Researcher: The target is a peptidyl-prolyl cis-trans isomerase from Planctomycetota: MNLGLNASRRHLLSLSCLATALLYCTGCSQLMPGPPAPAADADPEFTTTDSGLKYRILRQSDGVKPKPGQHVKVDYEGRLDDGTLFDSSYQKGTSAIFSLDDVVAGWTEGLRYVGEGGMIELEIPSELGYGAAGKPPTIPRDATLHFTVELIRVFPHPR

The starting binder is a nanobody, numbered sequentially along its chain: QVQLQESGGGLVQAGGSLRLSCAASERTFSLYDMGWFRQGPGKEREFAAAINWSGGSTYYADSVKGRFTISRDNDKNTVYLQMNSLKPDDTAVYYCAASDNFVIVRARSEERYNYWGQGTQVTVSS

Here is the predicted structure of the unmutated complex.
């Protein structure tokens, strides 16, 4: 119990160190920048649109929804079916501003379903992405693209 | 983070030719799509040419199509702009740009390009 029992406390501390190491590894994962977890109001299932796009709202918002031709400010993450990360504004350390006229077709359609301040998950079939050609070496042929997008701001059309 | 340095600018007479080079930091050059943009006196910066990471696809502004040729040498981490039949209206600062973005598909979009050189002056005299 006293200092003589520190050996028993050391065994318990060793188990606590293993648990701490596991928590530390988990904490290291939380230091990697990425999208927040889905909100409590997230859609439980994907919606499939007529184009074959699949989407799921991860955080609902009553904010303005983008229209074609508008610029949006976003944070986003893109992954392949196998989980390979191919693009991330979080890892680049700065939000991106995109014209919805200039992006993969799945984004042009998909962002119309989410309001400013919301978050959307997109599952983009290859026809609405990089198609049969892909974008080697990073995007394989016929790849489905998985995006999580936080819609930070919708800009009005330039005059 | 890729760093870009343009070279090959200068003074040239109308009808002449000039070749611009853009050297990139080495390790990841083959992952980038590359572009050339230009800014003439009193004008906004505009798209001139782009080339995908492999060199398999090229894109040109209508104003330079048929006169300018973009190319790349991935072994030398360099992109080139061969400019022929130069006109006074081609006078501009020419910027090299690189993209690692997988959302924007339009090659002429300035927002596609995350990394920019400092520019090189091209002056075409009459």
């Amino acid at each position: 119990m006293n200092l003589g029992l520190n050996a028993s406390r050391r065994h318990l501390l060793s188990l606590s160190c293993l648990a701490t190491a596991l928590l530390y590894c988990t904490g290291c994962s939380q230091l990697m920048p990425g999208p927040p977890a889905p909100a409590a109001d997230a859609d439980p299932e994907f919606t499939t649109t007529d184009s074959g796009l699949k989407y799921r709202i991860l955080r609902q918002s009553d904010g303005v929804k983008p229209k074609p031709g508008q610029h949006v400010k976003v944070d986003y993450e893109g992954r392949l079916d196998d989980g390979t990360l191919f693009d991330s504004s979080y890892q680049k350390g700065t939000s991106a501003i995109f014209s919805l006229d200039d992006v993969v077709a799945g984004w042009t359609e998909g962002l119309r379903y989410v309001g400013e301040g919301g978050m959307i998950e997109l599952e983009i079939p290859s026809e609405l992405g990089y198609g049969a050609a892909g974008k080697p070496p990073t995007i394989p042929r016929d790849a489905t693209l998985h995006f999580t997008v936080e819609l930070i701001r919708v800009f009005p059309h330039p005059r | 983070q890729v760093q870009l340095q343009e070279s090959g600018g200068g003074l040239v007479q109308a009808g002449g030719s000039l070749r611009l080079s853009c050297a990139a930091s080495e390790r990841t050059f083959s992952l980038y799509d590359m572009g050339w943009f230009r800014q003439g006196p009193g004008k906004e910066r505009e798209f001139a040419a782009a080339i995908n990471w492999s060199g398999g696809s090229t894109y040109y502004a209508d104003s330079v199509k048929g006169r300018f040729t973009i190319s790349r040498d991935n072994d030398k981490n360099t992109v080139y702009l061969q400019m022929n039949s130069l006109k006074p209206d081609d006078t501009a600062v020419y910027y090299c740009a690189a993209s690692d973005n997988f959302v924007i598909v339009r090659a002429r979009s300035e927002e596609r390009y995350n990394y920019w050189g400092q520019g090189t002056q091209v002056t075409v005299s009459s």

Where is the site?

Modeller: It includes the target's strand residues Tyr76, Phe86, Asp87 and Phe98, helical Lys92, Trp107 and Tyr130, and loops around Asp102 and Lys135. All structures and outcomes here are computed, not measured.

Researcher: What does Asp100Glu/Ser109Tyr do, in CDR3?

Modeller: It is predicted to bind more weakly. Neither it nor the starting design docks convincingly, so contacts offer no explanation. The start remains the parent.

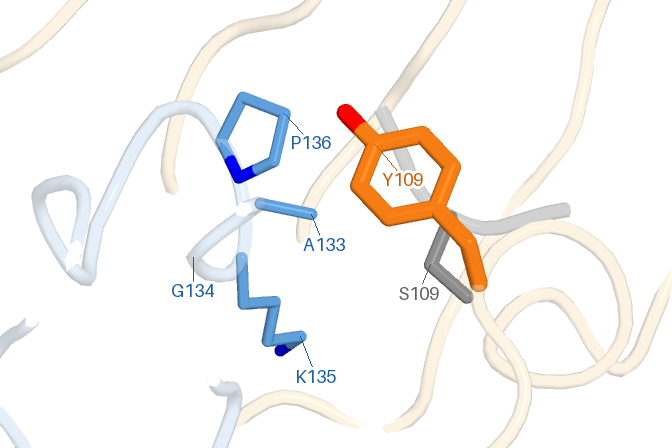
Ser109Tyr near target Lys135 and Pro136, with the old binder overlaid on the new pose (old side chain gray, new orange, target residues blue). The close-ups each come from a single predicted structure, whose polar contacts are dashed; the text counts only contacts that most of the models share.

Researcher: And Leu31Thr/Asn101Tyr, in CDR1 and CDR3?

Modeller: Predicted binding tightens, and this becomes the parent. A credible pose appears, with Thr31 making a backbone hydrogen bond to target Lys135 and Tyr101 resting against target Lys92, Ala96 and Phe98. A ring plausibly covers that largely nonpolar patch better than asparagine, though either edit could be responsible.

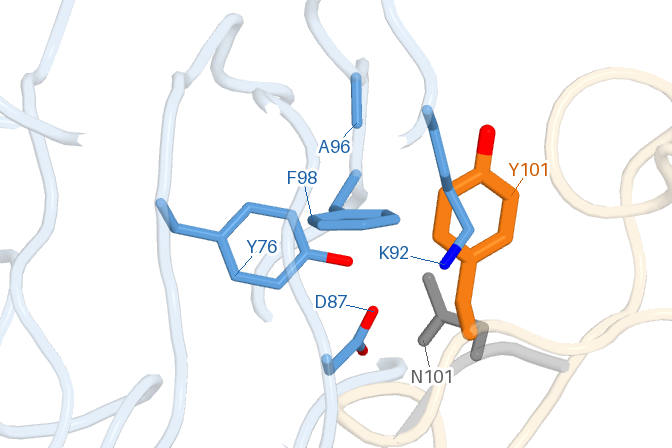
Asn101Tyr with target Lys92, Ala96 and Phe98.

Researcher: What about Tyr32Leu/Phe102Val/Ile104Val/Ala107Gly?

Modeller: This is predicted to bind more tightly, and all four carry forward. Val102 gives up phenylalanine's contacts with target Lys135 and Thr138 but keeps Phe86, Asp87 and Ile139, plus backbone hydrogen bonds to Asp87 and Tyr130. Binder Val104 still meets target Phe98, Gly107 grazes target Asp102, and position 32 stays out of steady contact. Binder Glu111 gains target Ile97. Smaller side chains may let the loop settle better.

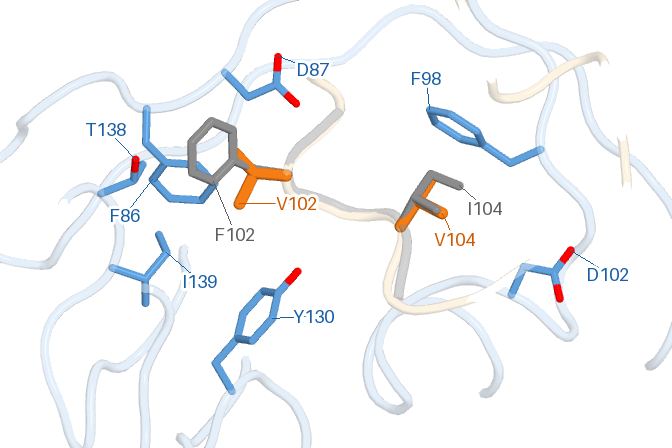
Phe102Val/Ile104Val with target Phe86, Phe98, Tyr130 and Ile139.

Researcher: How does Asp100Gly/Val103Ile fare?

Modeller: It is predicted to bind far more weakly, with no reliable pose. In the parent, Asp100 forms a salt bridge with target Lys92, and binder Val103 sits among the target's Phe98, Val103, Trp107 and Phe147. Losing the charge or crowding that hydrophobic pocket could each explain it.

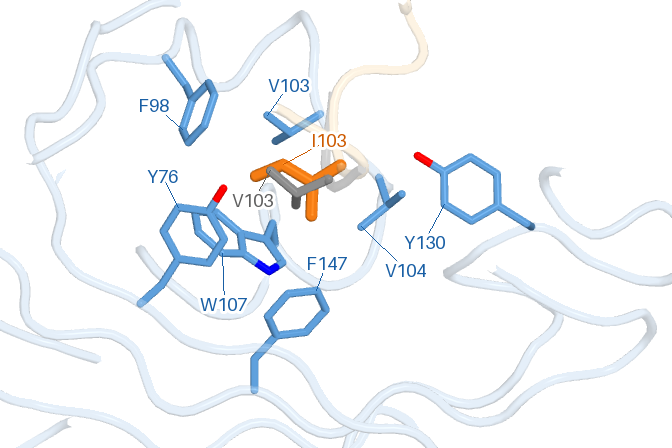
Val103Ile with target Phe98, Val103, Trp107 and Phe147.

Researcher: Tyr101Phe/Val105Glu?

Modeller: Predicted binding is much weaker, and the pose is lost. The parent's Val105 lies against the target's Val103, Val104 and Tyr130, where a carboxylate may be unwelcome, especially near target Asp102. The loss of Tyr101's hydroxyl could also contribute.

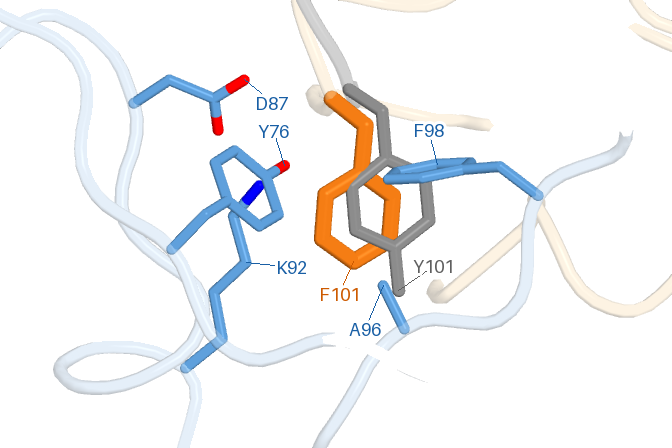
Tyr101Phe with target Lys92, Ala96 and Phe98.

Researcher: What about Val103Trp alone?

Modeller: The binder is expected to bind far more weakly and no longer docks convincingly. An indole probably cannot fit the pocket valine occupies while preserving the main-chain hydrogen bond to target Val104.

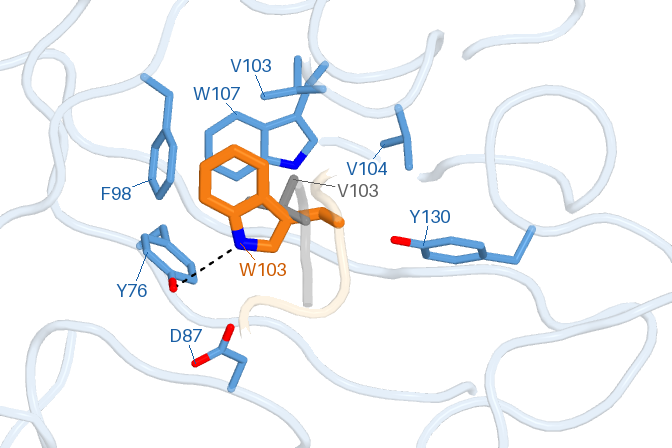
Val103Trp with target Phe98, Val104 and Trp107.

Researcher: And Asp100Tyr/Val105Ile?

Modeller: Predicted binding weakens sharply. Ile105 keeps valine's contacts, and binder Arg112 now leans on target Phe98. Tyr100 still touches target Lys92 but cannot form the salt bridge. That loss is the likelier cause, although isoleucine's extra bulk may matter.

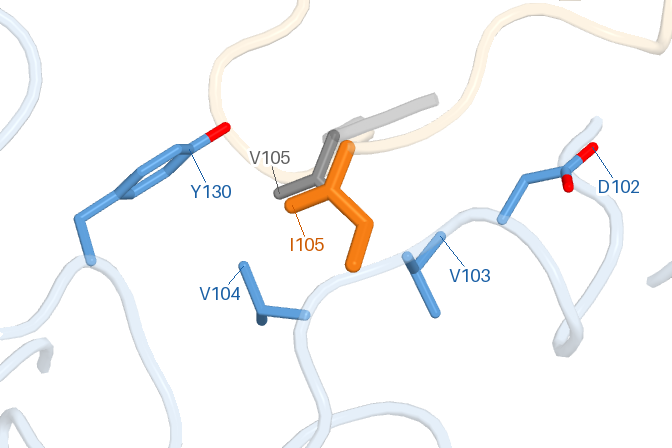
Val105Ile with target Asp102, Val103, Val104 and Tyr130.

Researcher: What follows from Asp100Trp/Tyr101Met/Val103Met/Ser109Arg?

Modeller: Far weaker predicted binding, without a dependable pose. The edits replace the salt-bridging aspartate, the ring on target Phe98, the pocket valine and a serine hydrogen-bonded to target His71. No single one can be blamed.

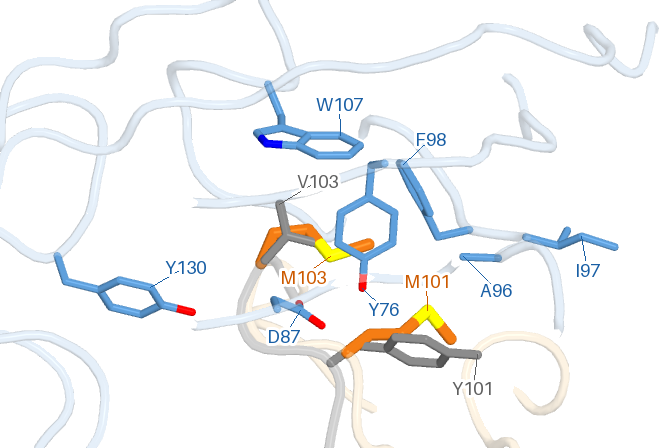
Val103Met/Tyr101Met with target Ala96, Phe98 and Trp107.

Researcher: How about Trp53Tyr/Val102His, in CDR2 and CDR3?

Modeller: The pair is predicted to bind more weakly. Tyr53 touches target Lys135 and Pro136 as tryptophan does. His102 gains target Thr138 and a hydrogen bond to Lys135, but loses Ile139. Perhaps a polar ring suits the surface between target Phe86 and Ile139 less well than valine.

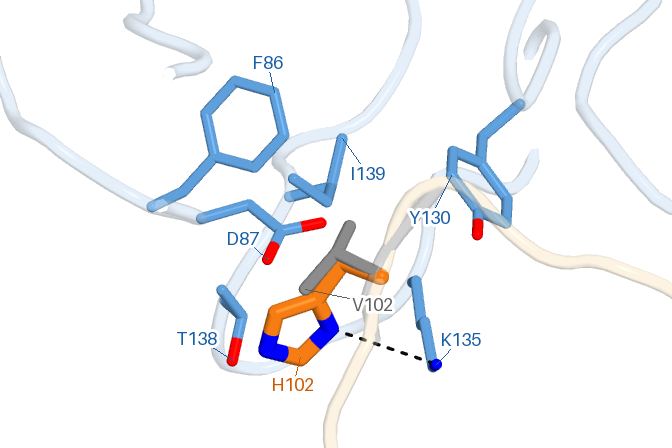
Val102His with target Phe86, Lys135, Thr138 and Ile139.

Researcher: Val103Tyr/Arg112Tyr?

Modeller: Binding is predicted to be far weaker, and no convincing pose remains. The parent's Arg112 only brushes target Ile97 and Phe98, so suspicion falls on another large ring at 103, echoing the tryptophan result.

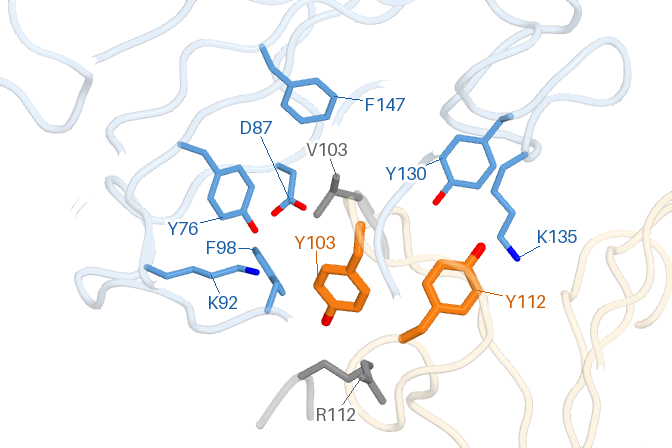
Val103Tyr/Arg112Tyr with target Tyr76, Phe98 and Phe147.

Researcher: What does Tyr101Phe/Val102Ala do?

Modeller: It is predicted to bind more weakly. Phe101 keeps tyrosine's contacts and adds target Tyr76, while Ala102 retains the backbone hydrogen bonds but loses target Ile139, perhaps being too short. Since a pose survives with Phe101 here, Glu105 looks the likelier culprit in the earlier pair.

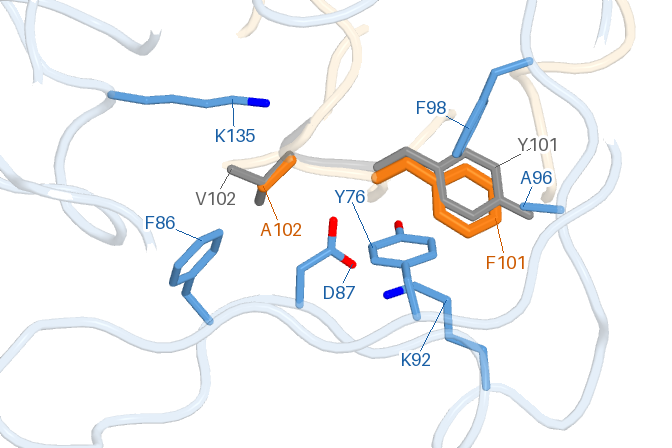
Val102Ala/Tyr101Phe with target Tyr76, Phe86 and Phe98.

Researcher: And Arg112Ala, in CDR3?

Modeller: This step is predicted to bind far more tightly and gives the new parent. Arginine only skims target Ile97 and Phe98, and alanine only skims target Asp102, but other contacts shift. Binder Val103 gains target Tyr76 and a backbone hydrogen bond to Asp87. Binder Ser109 gains one to target Asp102, while binder Arg106 stops packing against that residue. Removing a long side chain seems to let the loop seat better.

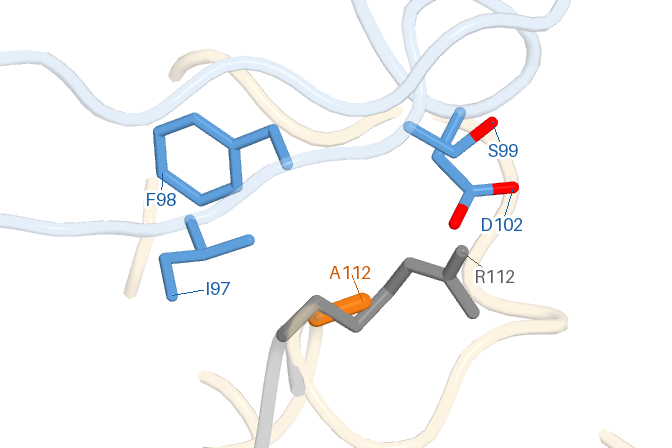
Arg112Ala with target Ile97, Phe98 and Asp102.

Researcher: What about Val102Pro?

Modeller: Predicted binding becomes much weaker, and the pose dissolves. Valine makes backbone hydrogen bonds to target Asp87 and Tyr130. Proline lacks an amide hydrogen and restricts the chain, which probably disrupts that arrangement.

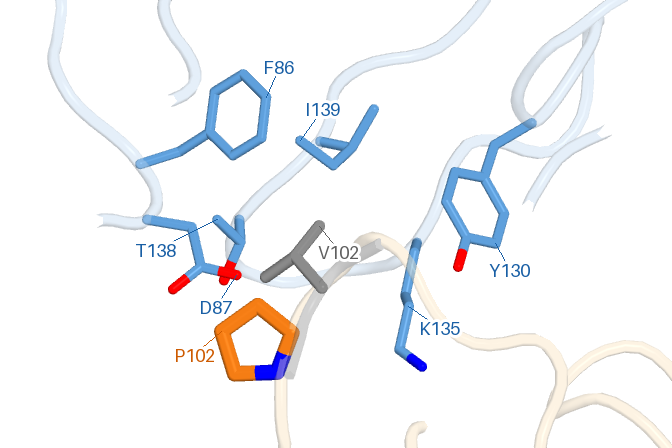
Val102Pro with target Phe86, Asp87 and Tyr130.

Researcher: Glu111Ser/Asn114Ser, further along CDR3?

Modeller: Predicted binding is about the same, so the parent stays. Ser111 loses target His71 but still touches Ile97 and hydrogen-bonds to its backbone. Position 114 loses only a glancing contact with target Lys92. These positions appear tolerant.

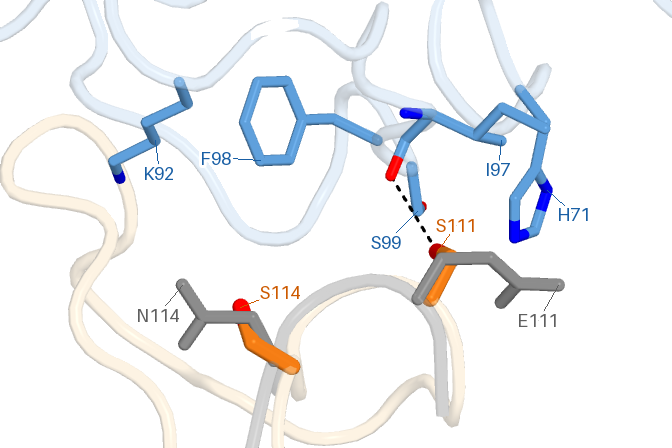
Glu111Ser/Asn114Ser with target His71, Lys92 and Ile97.

Researcher: How does Trp53Asp/Val105Asn fare?

Modeller: It is predicted to bind more tightly, and both edits are kept. Asp53 gives up target Pro136 but forms a salt bridge with Lys135. Asn105 loses target Val103 while keeping target Val104, Tyr130 and the main-chain bond to Asp102. Binder Val102 also picks up target Thr138. The charge pair is an appealing explanation, but neither edit is seen alone.

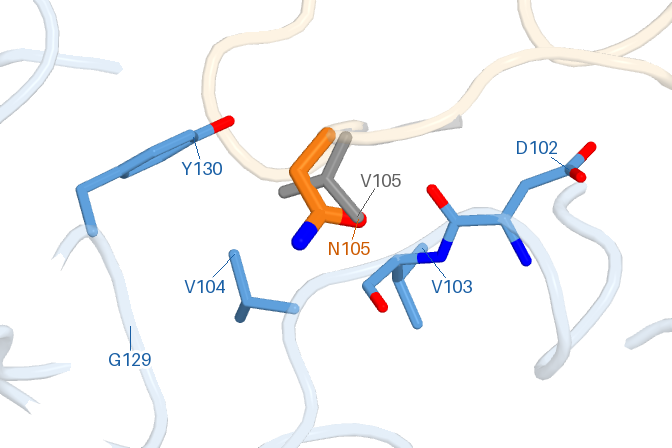
Val105Asn with target Asp102, Val104 and Tyr130.

Researcher: And Val102Pro/Val103Ala?

Modeller: It is predicted to bind far more weakly, lacking any trustworthy pose. Alanine would fill less of the pocket by target Trp107, but proline alone already has this effect, so alanine's share is unknown.

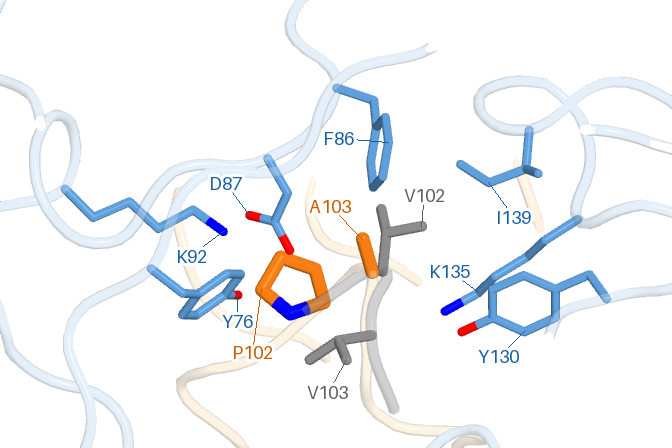
Val103Ala/Val102Pro with target Tyr76, Asp87 and Tyr130.

Researcher: Which design comes out best?

Modeller: The one carrying Leu31Thr/Tyr32Leu/Trp53Asp/Asn101Tyr/Phe102Val/Ile104Val/Val105Asn/Ala107Gly/Arg112Ala. It has a well-defined modelled interface and is predicted to bind far more tightly than the start.

Its sequence is: QVQLQESGGGLVQAGGSLRLSCAASERTFSTLDMGWFRQGPGKEREFAAAINDSGGSTYYADSVKGRFTISRDNDKNTVYLQMNSLKPDDTAVYYCAASDYVVVNRGRSEEAYNYWGQGTQVTVSS

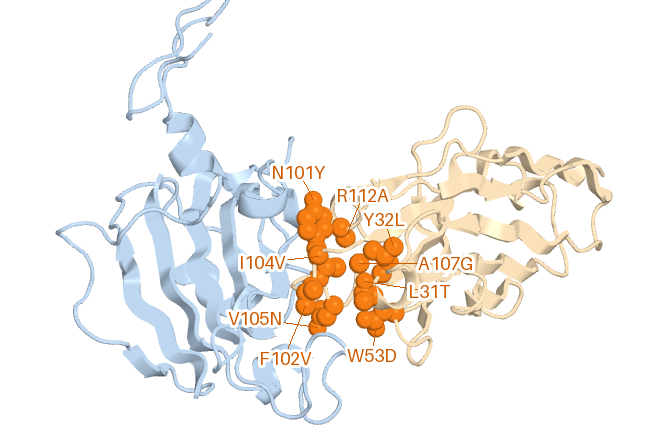
The final complex, with target pale blue, binder pale orange and side chains that differ from the start as orange spheres.

Researcher: So what does this target want from a binder?

Modeller: The predictions favor a CDR3 that lays its backbone along target Asp87, Asp102, Val104 and Tyr130, anchored by compact hydrophobic side chains. On the binder, that means valine at 103 in the aromatic pocket, valine at 102 against target Phe86 and Ile139, and a ring at 101 and valine at 104 against target Phe98.

Around that core, they favor binder aspartates facing the target's lysines: Asp100 for Lys92, and Asp33 and Asp53 for Lys135. Binder position 112 does better with alanine than arginine, and 105 accepts a neutral asparagine.

They argue against proline at binder position 102 and bulk at 103. Less certainly, because other edits come along, they also disfavor histidine or alanine at 102, glutamate at 105 and replacing Asp100.